Minibinder edits against a PTS EIIA type-2 domain

The target is a PTS EIIA type-2 domain-containing protein from Helcococcus.

Target sequence: MIKEIINENLVEVNINVKNREEAIRKGGELLEKNGFIEKSYVEAMIENLKENGAYIVLAPGIAFPHARPEYGAKKIGFSIITLENAIEFGNKTNDPVKLVVCISAVDHDTHLEAFAELVDIMADEEKLNNIMNAKNKNDILKNF

Starting binder: MKLTKEEKKELRAAFMYALLRILKDIMLDVDIEEIEEANELEADEKEEKFEKIFKRLKEKLKNQ

In silico complex, binder last:
Amino acid sequence: MIKEIINENLVEVNINVKNREEAIRKGGELLEKNGFIEKSYVEAMIENLKENGAYIVLAPGIAFPHARPEYGAKKIGFSIITLENAIEFGNKTNDPVKLVVCISAVDHDTHLEAFAELVDIMADEEKLNNIMNAKNKNDILKNF
Amino acid sequence: MKLTKEEKKELRAAFMYALLRILKDIMLDVDIEEIEEANELEADEKEEKFEKIFKRLKEKLKNQ
């Protein structure tokens, strides 16, 4: 269940960042501090962005930073941060980014249902609006 | 703002596409050409095709 994966320690609301790398680093630090990834995975997400570009901005205003599990993913999880000011990641279609969902996954098939639940939440117009306009952590968490 | 029925299907399809692209990157054996071909379809067909791909991936992982 996705509710068991996401909690207040994995969410930050309306944070200030200077650029896309800082945004990813902030979201990755939440995962690292809570035991989902190692620091090497944070660096891998940033390298993936630098080498492969902003393809991780896969929905309007939303980036999904991730990397290959061998770079330091320990268990499935995600962090959710909203940005005080939307940031250009370099995606012509979906920029600017206001919501950053960093994703940790291992190459086992456990918890694939959590990703499906995330899709259902993000595709829910009311829930997505709640997340995008959140003023505090509970405004995000109440949708899960 | 209230989305139309068609816009809701496009929103869901966009997130399903995002999920499938992430799964492809994470080491799952996912046919990227099948995903990209599906993404060119109209909203109704796109959503239905993505759902079939996702279900097939779930079955694949259970049989490992």

Nobody measured binding here, and every structure and outcome below is a computed prediction.

Trial 1. The edits are L3S and A18I. The binder's Leu3, in a loop, touches target Glu125 and makes a backbone hydrogen bond to it, while Ala18 in helix 1 rests on target Leu58. Predicted binding is indistinguishable from that of the incumbent, the best design so far, which stays. Ile18 reaches target Phe64 as well, but Ser3 lets go of Glu125, and binder contacts with target Leu128 and Leu58 lapse elsewhere. Gains and losses may cancel.

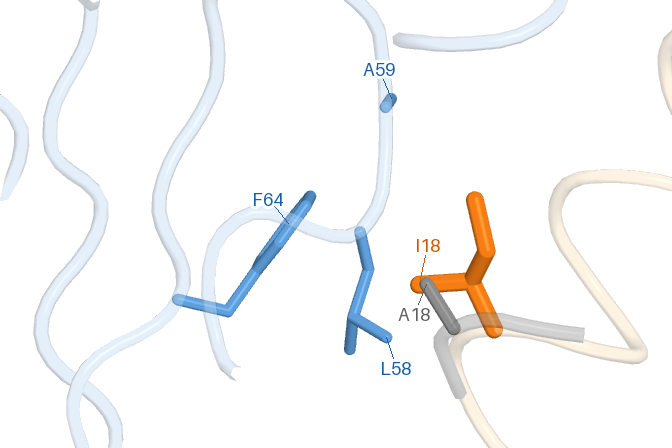
A18I beside target Leu58, Ala59 and Phe64, with the old side chain gray, the new one orange and the target's residues blue. Dashes in these pictures mark polar contacts in a single prediction; the discussion ignores those that don't recur across predictions.

Trial 2. K24Y replaces a helix 1 lysine that has no steady contact with the target. No effect on affinity is expected, and the incumbent stands. The tyrosine finds no partner either, which probably explains the result. A backbone hydrogen bond from binder Lys62 to target Asp109 disappears at no apparent cost.

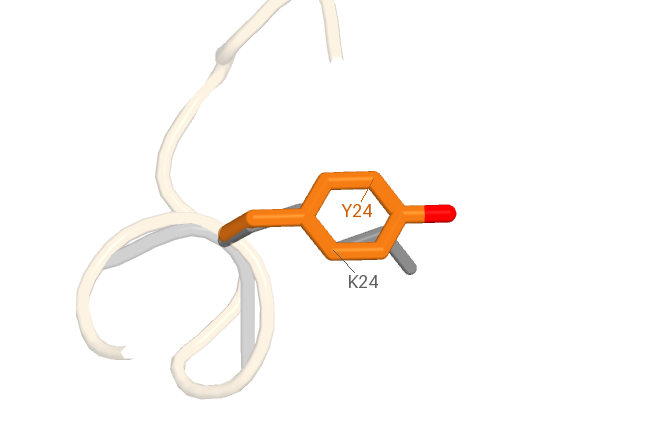
K24Y, with no target residue close enough to be drawn.

Trial 3. K8P puts proline into helix 1, where Lys8 only grazes target Glu125. Between incumbent and variant, neither is the better predicted binder, so the edit is dropped. Pro8 grazes the same glutamate, and the backbone hydrogen bonds of binder Leu3 and Lys62 are lost. Proline usually disrupts a helix, but may be tolerated this near its start.

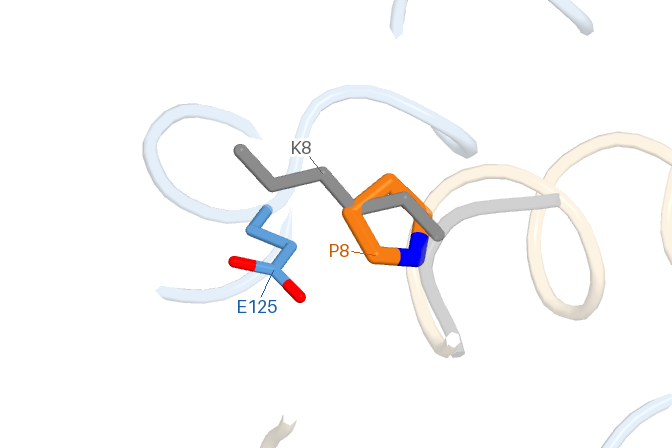
K8P beside target Glu125.

Trial 4. L11F, M27L and L61Q come together. In helix 1, Leu11 lies against target Ala123 and Leu128, and Met27 brushes target Asp107; in helix 3, Leu61 meets target Asp109 and Leu112. The variant is expected to bind much like the incumbent, which stays. Phe11 keeps the same partners, Leu27 remains marginal, and Gln61 holds Leu112 while hydrogen bonding to the backbone of target Thr110. With the main nonpolar contacts preserved, there may be little to tell the designs apart.

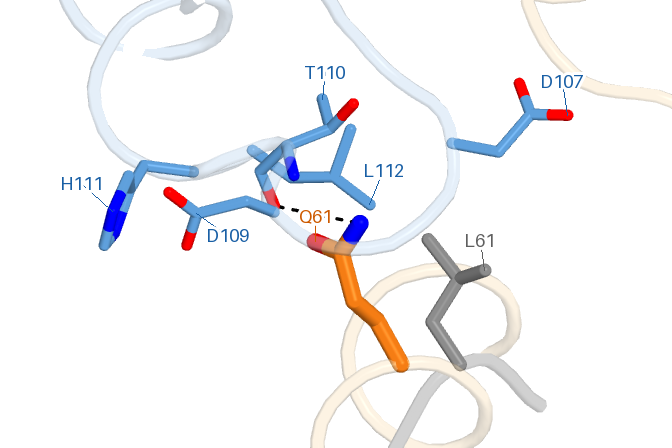
L61Q among target Asp107, Asp109, Thr110, His111 and Leu112.

Trial 5. A18R and K58G change the helix 1 alanine on target Leu58 and a helix 3 lysine that lies along target Leu112 and forms a salt bridge with target Glu113. The predicted effect on affinity is detrimental, and the incumbent stays. The variant cannot be placed reliably on the target, so there are no new contacts to read. Arginine would bring bulk and charge to a nonpolar spot, while glycine removes the salt bridge and tends to destabilize helices. Either could be responsible.

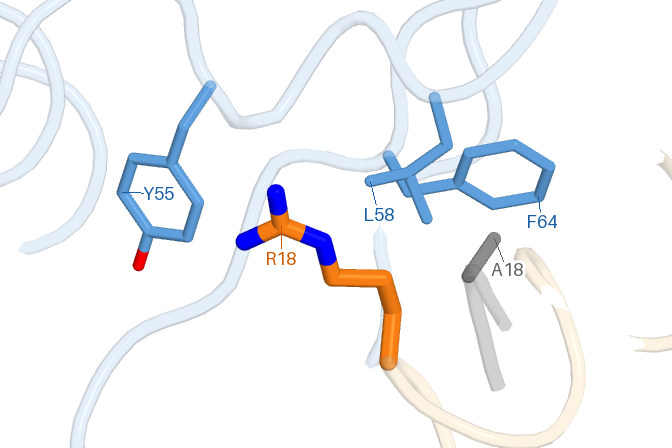
A18R near target Tyr55, Leu58 and Phe64.

Trial 6. D25T alters a helix 1 aspartate that sits against target Tyr55 and His66 and hydrogen bonds to both. The prediction favors neither design, leaving the incumbent in place. Thr25 gives up Tyr55 but keeps the bond to His66, touches target Ala67 and Arg68, and makes a backbone hydrogen bond to Arg68. A small polar side chain seems to serve here even without a charge.

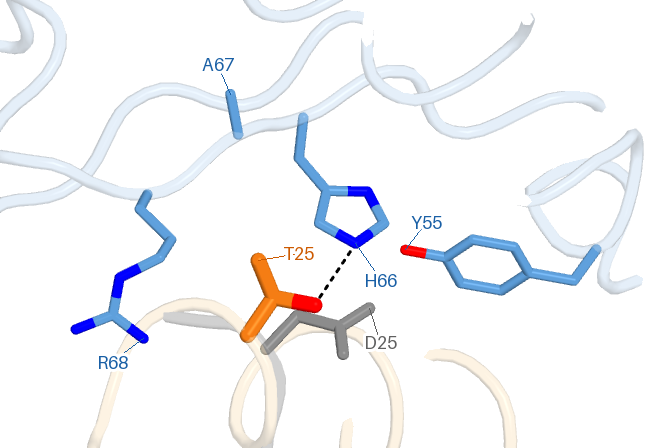
D25T with target Tyr55, His66, Ala67 and Arg68.

Trial 7. I26V shortens a helix 1 isoleucine lying against target Pro69 and Ala105. Modelled binding is about level with the incumbent's, and the edit is not kept. Valine reaches both partners, so the extra carbon appears dispensable. A few contacts fade elsewhere, including the salt bridge from binder Lys58 to target Glu113.

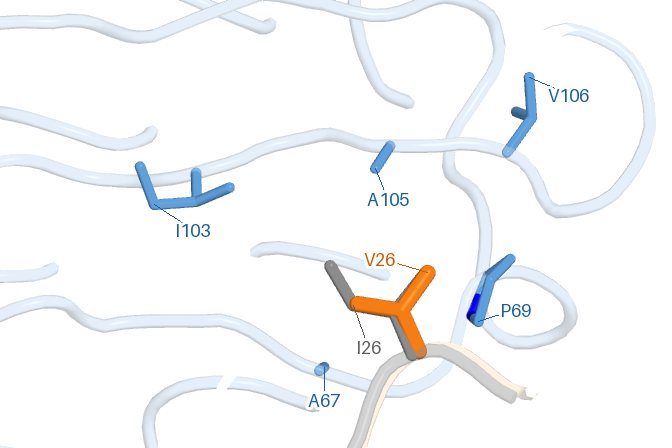
I26V among target Ala67, Pro69, Ile103, Ala105 and Val106.

Trial 8. L19M and I22V fall a turn apart in helix 1. Leu19 touches target Phe115 and Val119, and Ile22 touches target Leu58, Phe64, His66 and Ile103. The expected effect on affinity is beneficial, and the variant becomes the incumbent. Met19 keeps the old partners and extends to target Phe64, Ile103 and Leu118, while Val22 retains only His66 and Ile103. Flexible methionine may fill this hydrophobic pocket better, with the smaller valine making room, though neither edit is tested alone. The gain comes despite some lost helix 3 contacts.

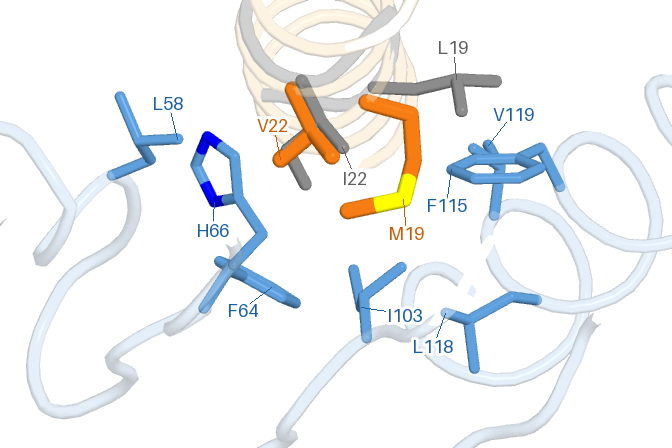
L19M and I22V against target Leu58, Phe64, His66, Ile103, Phe115, Leu118 and Val119.

Trial 9. L61F enlarges the helix 3 leucine, which now touches target His108 and Leu112. Neither design comes out as the stronger predicted binder, so the incumbent stays. Phe61 trades those partners for target Asp109, suggesting that this end of the helix has no snug pocket to fill.

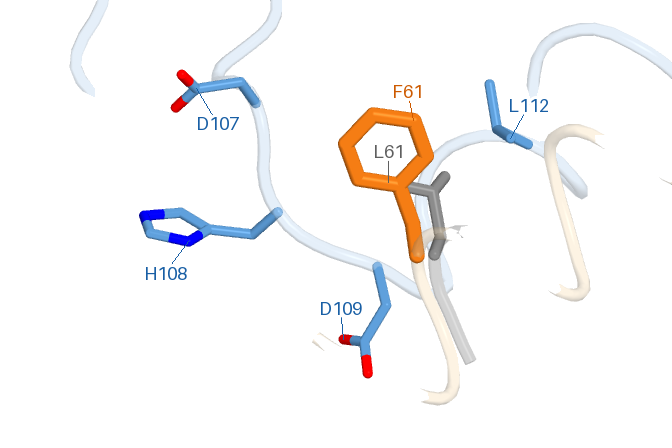
L61F near target Asp107, His108, Asp109 and Leu112.

Trial 10. A14I replaces a helix 1 alanine that makes no lasting target contact. The variant is predicted to bind more tightly and takes over as incumbent. Ile14 reaches target Ala59, and binder Leu11 picks up target Glu125, although binder Lys58 leaves target Leu112. This edit stands alone, so the credit is its own. The larger hydrophobic side chain probably covers loop surface that alanine could not reach.

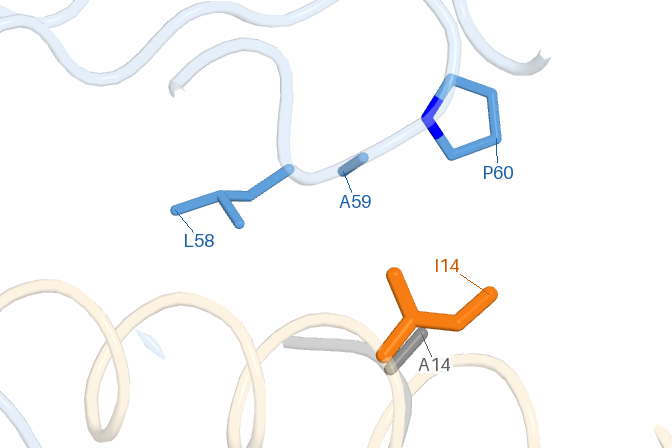
A14I beside target Leu58, Ala59 and Pro60.

Trial 11. R21A and L28M change a helix 1 arginine lying across target Tyr55 and Leu58, and a loop leucine that skims target Arg68. Predicted affinity suffers, and the incumbent is retained. Ala21 keeps Leu58 but loses Tyr55. Met28 settles against Arg68, while binder Ile26 loses its backbone hydrogen bond to that residue. Uncovering the tyrosine is a plausible cost, but the edits are not separated.

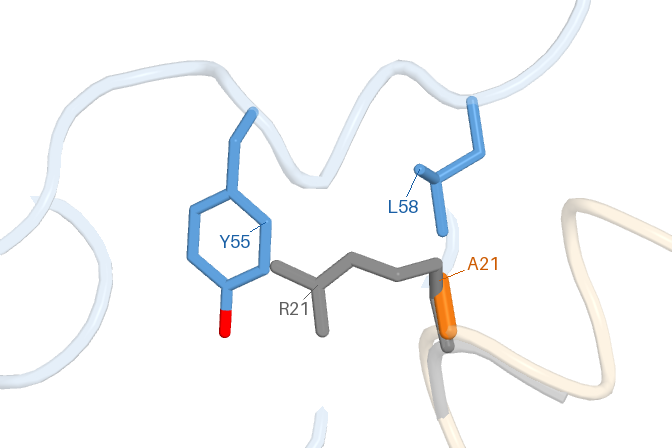
R21A beside target Tyr55 and Leu58.

Trial 12. M16F and A18Q both lie in helix 1. Met16 is just within reach of target Val119, and Ala18 now meets target Leu58 and Phe64. Of the two designs, the incumbent is by far the better predicted binder, and it stays. Phe16 rests on Val119, but binder Arg12 loses that contact. Gln18 loses Phe64, and binder Leu11 and Ile14 lose the contacts gained in trial 10. A polar group at 18 may suit this greasy patch poorly, which would fit the results with isoleucine and arginine, though the ring at 16 could also be dislodging the helix.

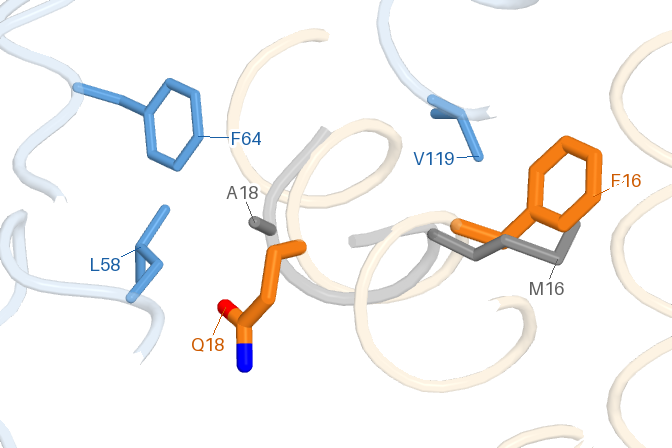
M16F and A18Q with target Leu58, Phe64 and Val119.

Trial 13. V22L and L23W enlarge neighbors in helix 1. Val22 touches target His66 and Ile103, and Leu23 touches target Leu112 and Phe115. The variant is predicted to bind more loosely than the incumbent and is discarded. Yet Leu22 adds target Leu58 and Phe64, Trp23 adds target His111, and binder Ile26 and Met27 gain partners too. The contacts do not explain the decline; crowding in the middle of the interface is one possibility.

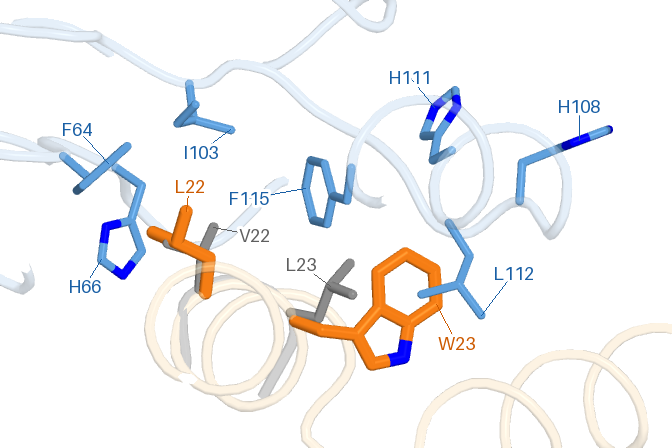
V22L and L23W among target Phe64, His66, Ile103, His108, His111, Leu112 and Phe115.

Trial 14. K24Y, I35L and E47L fall in helices 1, 2 and 3 respectively, and none of the old residues holds a contact with the target. The computed effect on affinity is favorable, and all three pass into the new incumbent. The new side chains do not engage the target either, but binder Ile14 gains target Pro60, binder Phe54 gains target Ala116, and binder Lys58 regains target Leu112. The edits may act through the packing of the binder's own helices. K24Y alone made no evident difference on the starting design, and no single edit can be credited.

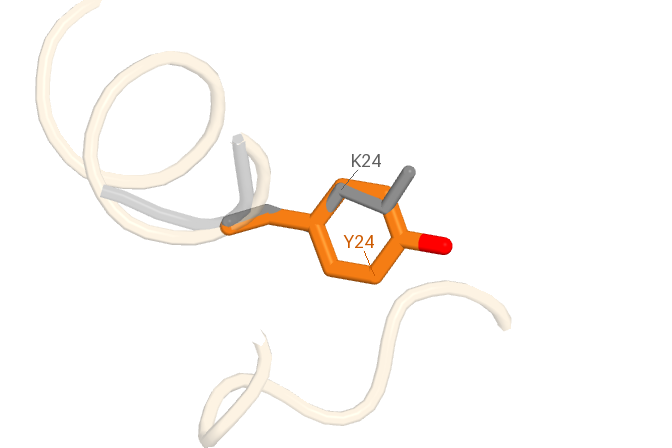
K24Y, with no target residue near enough to appear.

Trial 15. L61F is tried on this incumbent, where Leu61 touches only target Leu112. Neither design is expected to bind better, and leucine stays. Phe61 makes the same contact, so the larger ring appears to add nothing.

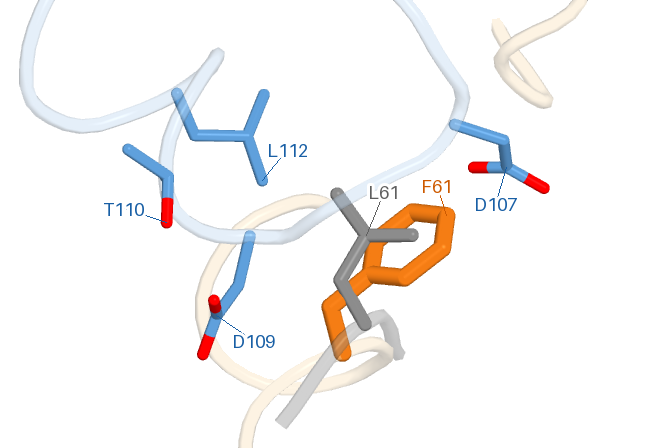
L61F near target Asp107, Asp109, Thr110 and Leu112.

Trial 16. K46R, R56K and L61F all sit in helix 3. Lys46 and Arg56 have no steady target partners, and Leu61 rests on target Leu112. Binding is predicted to be looser, so the incumbent holds. Arg46 and Lys56 remain off the interface, Phe61 now only brushes Leu112, and binder Leu57 loses it altogether. Since L61F alone was neutral, the charge-preserving swaps or their combination with it are implicated, perhaps through a shift of helix 3.

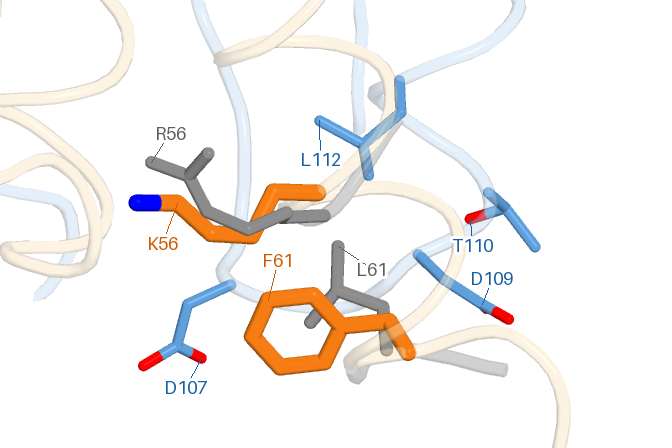
R56K and L61F with target Asp107, Asp109, Thr110 and Leu112.

Trial 17. K55E reverses the charge of a helix 3 residue with no regular target contact, and L61F again replaces the leucine on target Leu112. No change in affinity is predicted, and neither edit is kept. Glu55 stays clear of the target and Phe61 keeps Leu112, so the interface probably feels little difference.

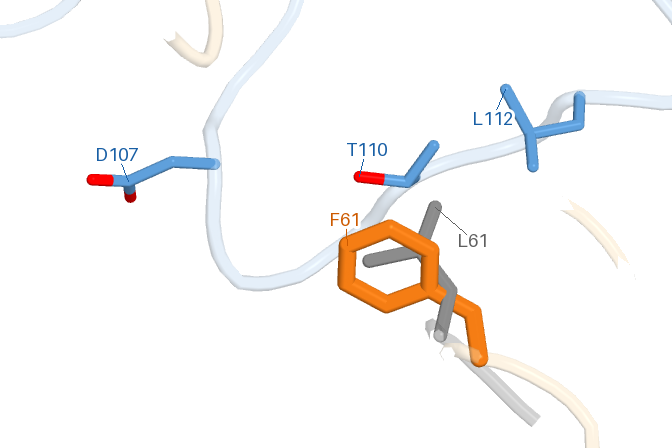
L61F near target Asp107, Thr110 and Leu112.

Trial 18. R21Y and L23F put aromatic rings into helix 1, where Arg21 spans target Tyr55 and Leu58, and Leu23 meets target Leu112 and Phe115. The incumbent is the better predicted binder of the two and remains. Phe23 keeps both partners, but Tyr21 loses Leu58. Binder Met27 gains target Arg68, yet binder Asp25 loses its backbone hydrogen bond there, binder Met19 loses target Leu118, and binder Arg12 loses target Val119. The rings may unseat the helix. Both positions also changed in earlier setbacks, though never alone.

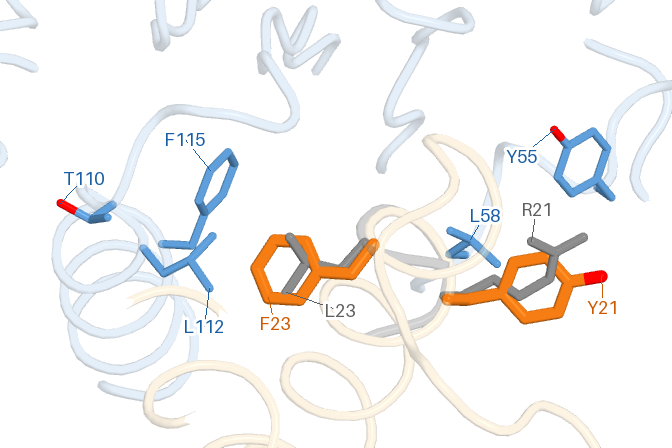
R21Y and L23F with target Tyr55, Leu58, Thr110, Leu112 and Phe115.

Trial 19. L28G removes the loop side chain that now lies against target Arg68. Predicted binding is much the same as the incumbent's, and the edit is not adopted. Gly28 loses the contact, while binder Ile26 gains target His66. The leucine seems to contribute little, or its loss is offset.

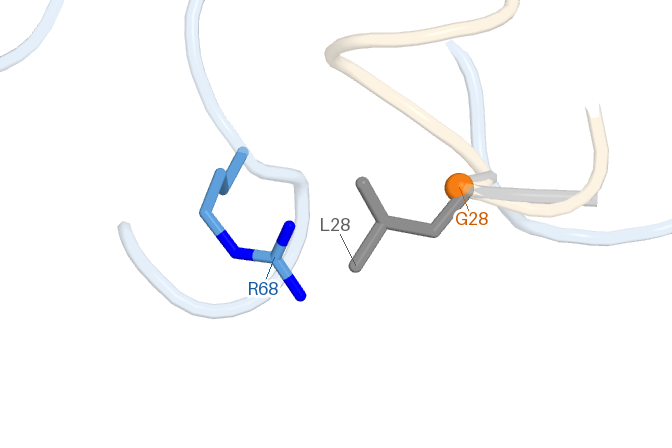
L28G beside target Arg68.

The best design overall is the incumbent from trial 14, carrying A14I, L19M, I22V, K24Y, I35L and E47L. It is predicted to bind far better than the start, and its interface is modelled with confidence.

Final binder: MKLTKEEKKELRAIFMYAMLRVLYDIMLDVDIEELEEANELEADEKLEKFEKIFKRLKEKLKNQ

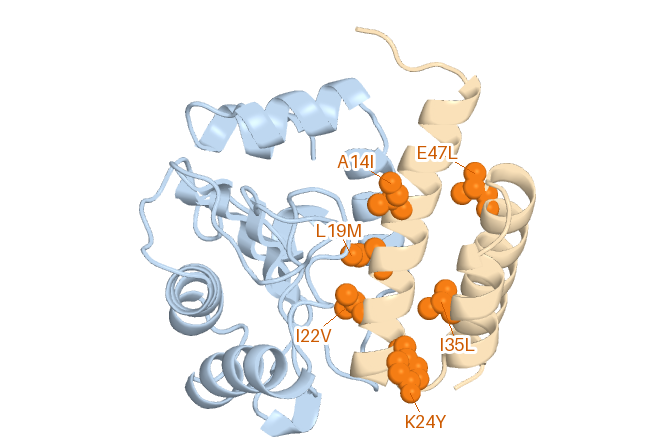
The final complex, with the target pale blue, the binder pale orange and the side chains that differ from the start as orange spheres.

The predictions favor a binder that lays the hydrophobic face of helix 1 between the target's Leu58 to His66 loop and its helix bearing Phe115 and Val119. Binder Phe15, never edited, sits among target Ala59, Ile62, Phe64, Val119, Met122, Ala123 and Leu128, with binder Leu11 alongside. Flexible methionine at binder position 19, paired with compact valine at 22, suits the pocket around target Phe64 and Ile103. A branched hydrophobe at 14 covers target Ala59 and Pro60, and is the only edit predicted to help on its own. Alanine or isoleucine serves at 18, leucine at 23, and isoleucine or valine at 26.

Around this core, the favored design keeps binder Arg21 across target Tyr55 and Leu58, a small hydrogen-bonding residue at 25 for target His66, and salt bridges from binder Arg12 and Lys58 to target Asp120 and Glu113. Binder Phe54, Leu57, Lys58 and Leu61 cover target Leu112 from helix 3. Positions 28 and 61 are forgiving, while residues away from the interface can still matter.

The predictions discourage long polar side chains at 18, aromatic bulk at 16 or 23, enlarging Val22, replacing Arg21 and putting glycine at 58. Each of these warnings comes from combined edits, so the blame on any one position remains an inference.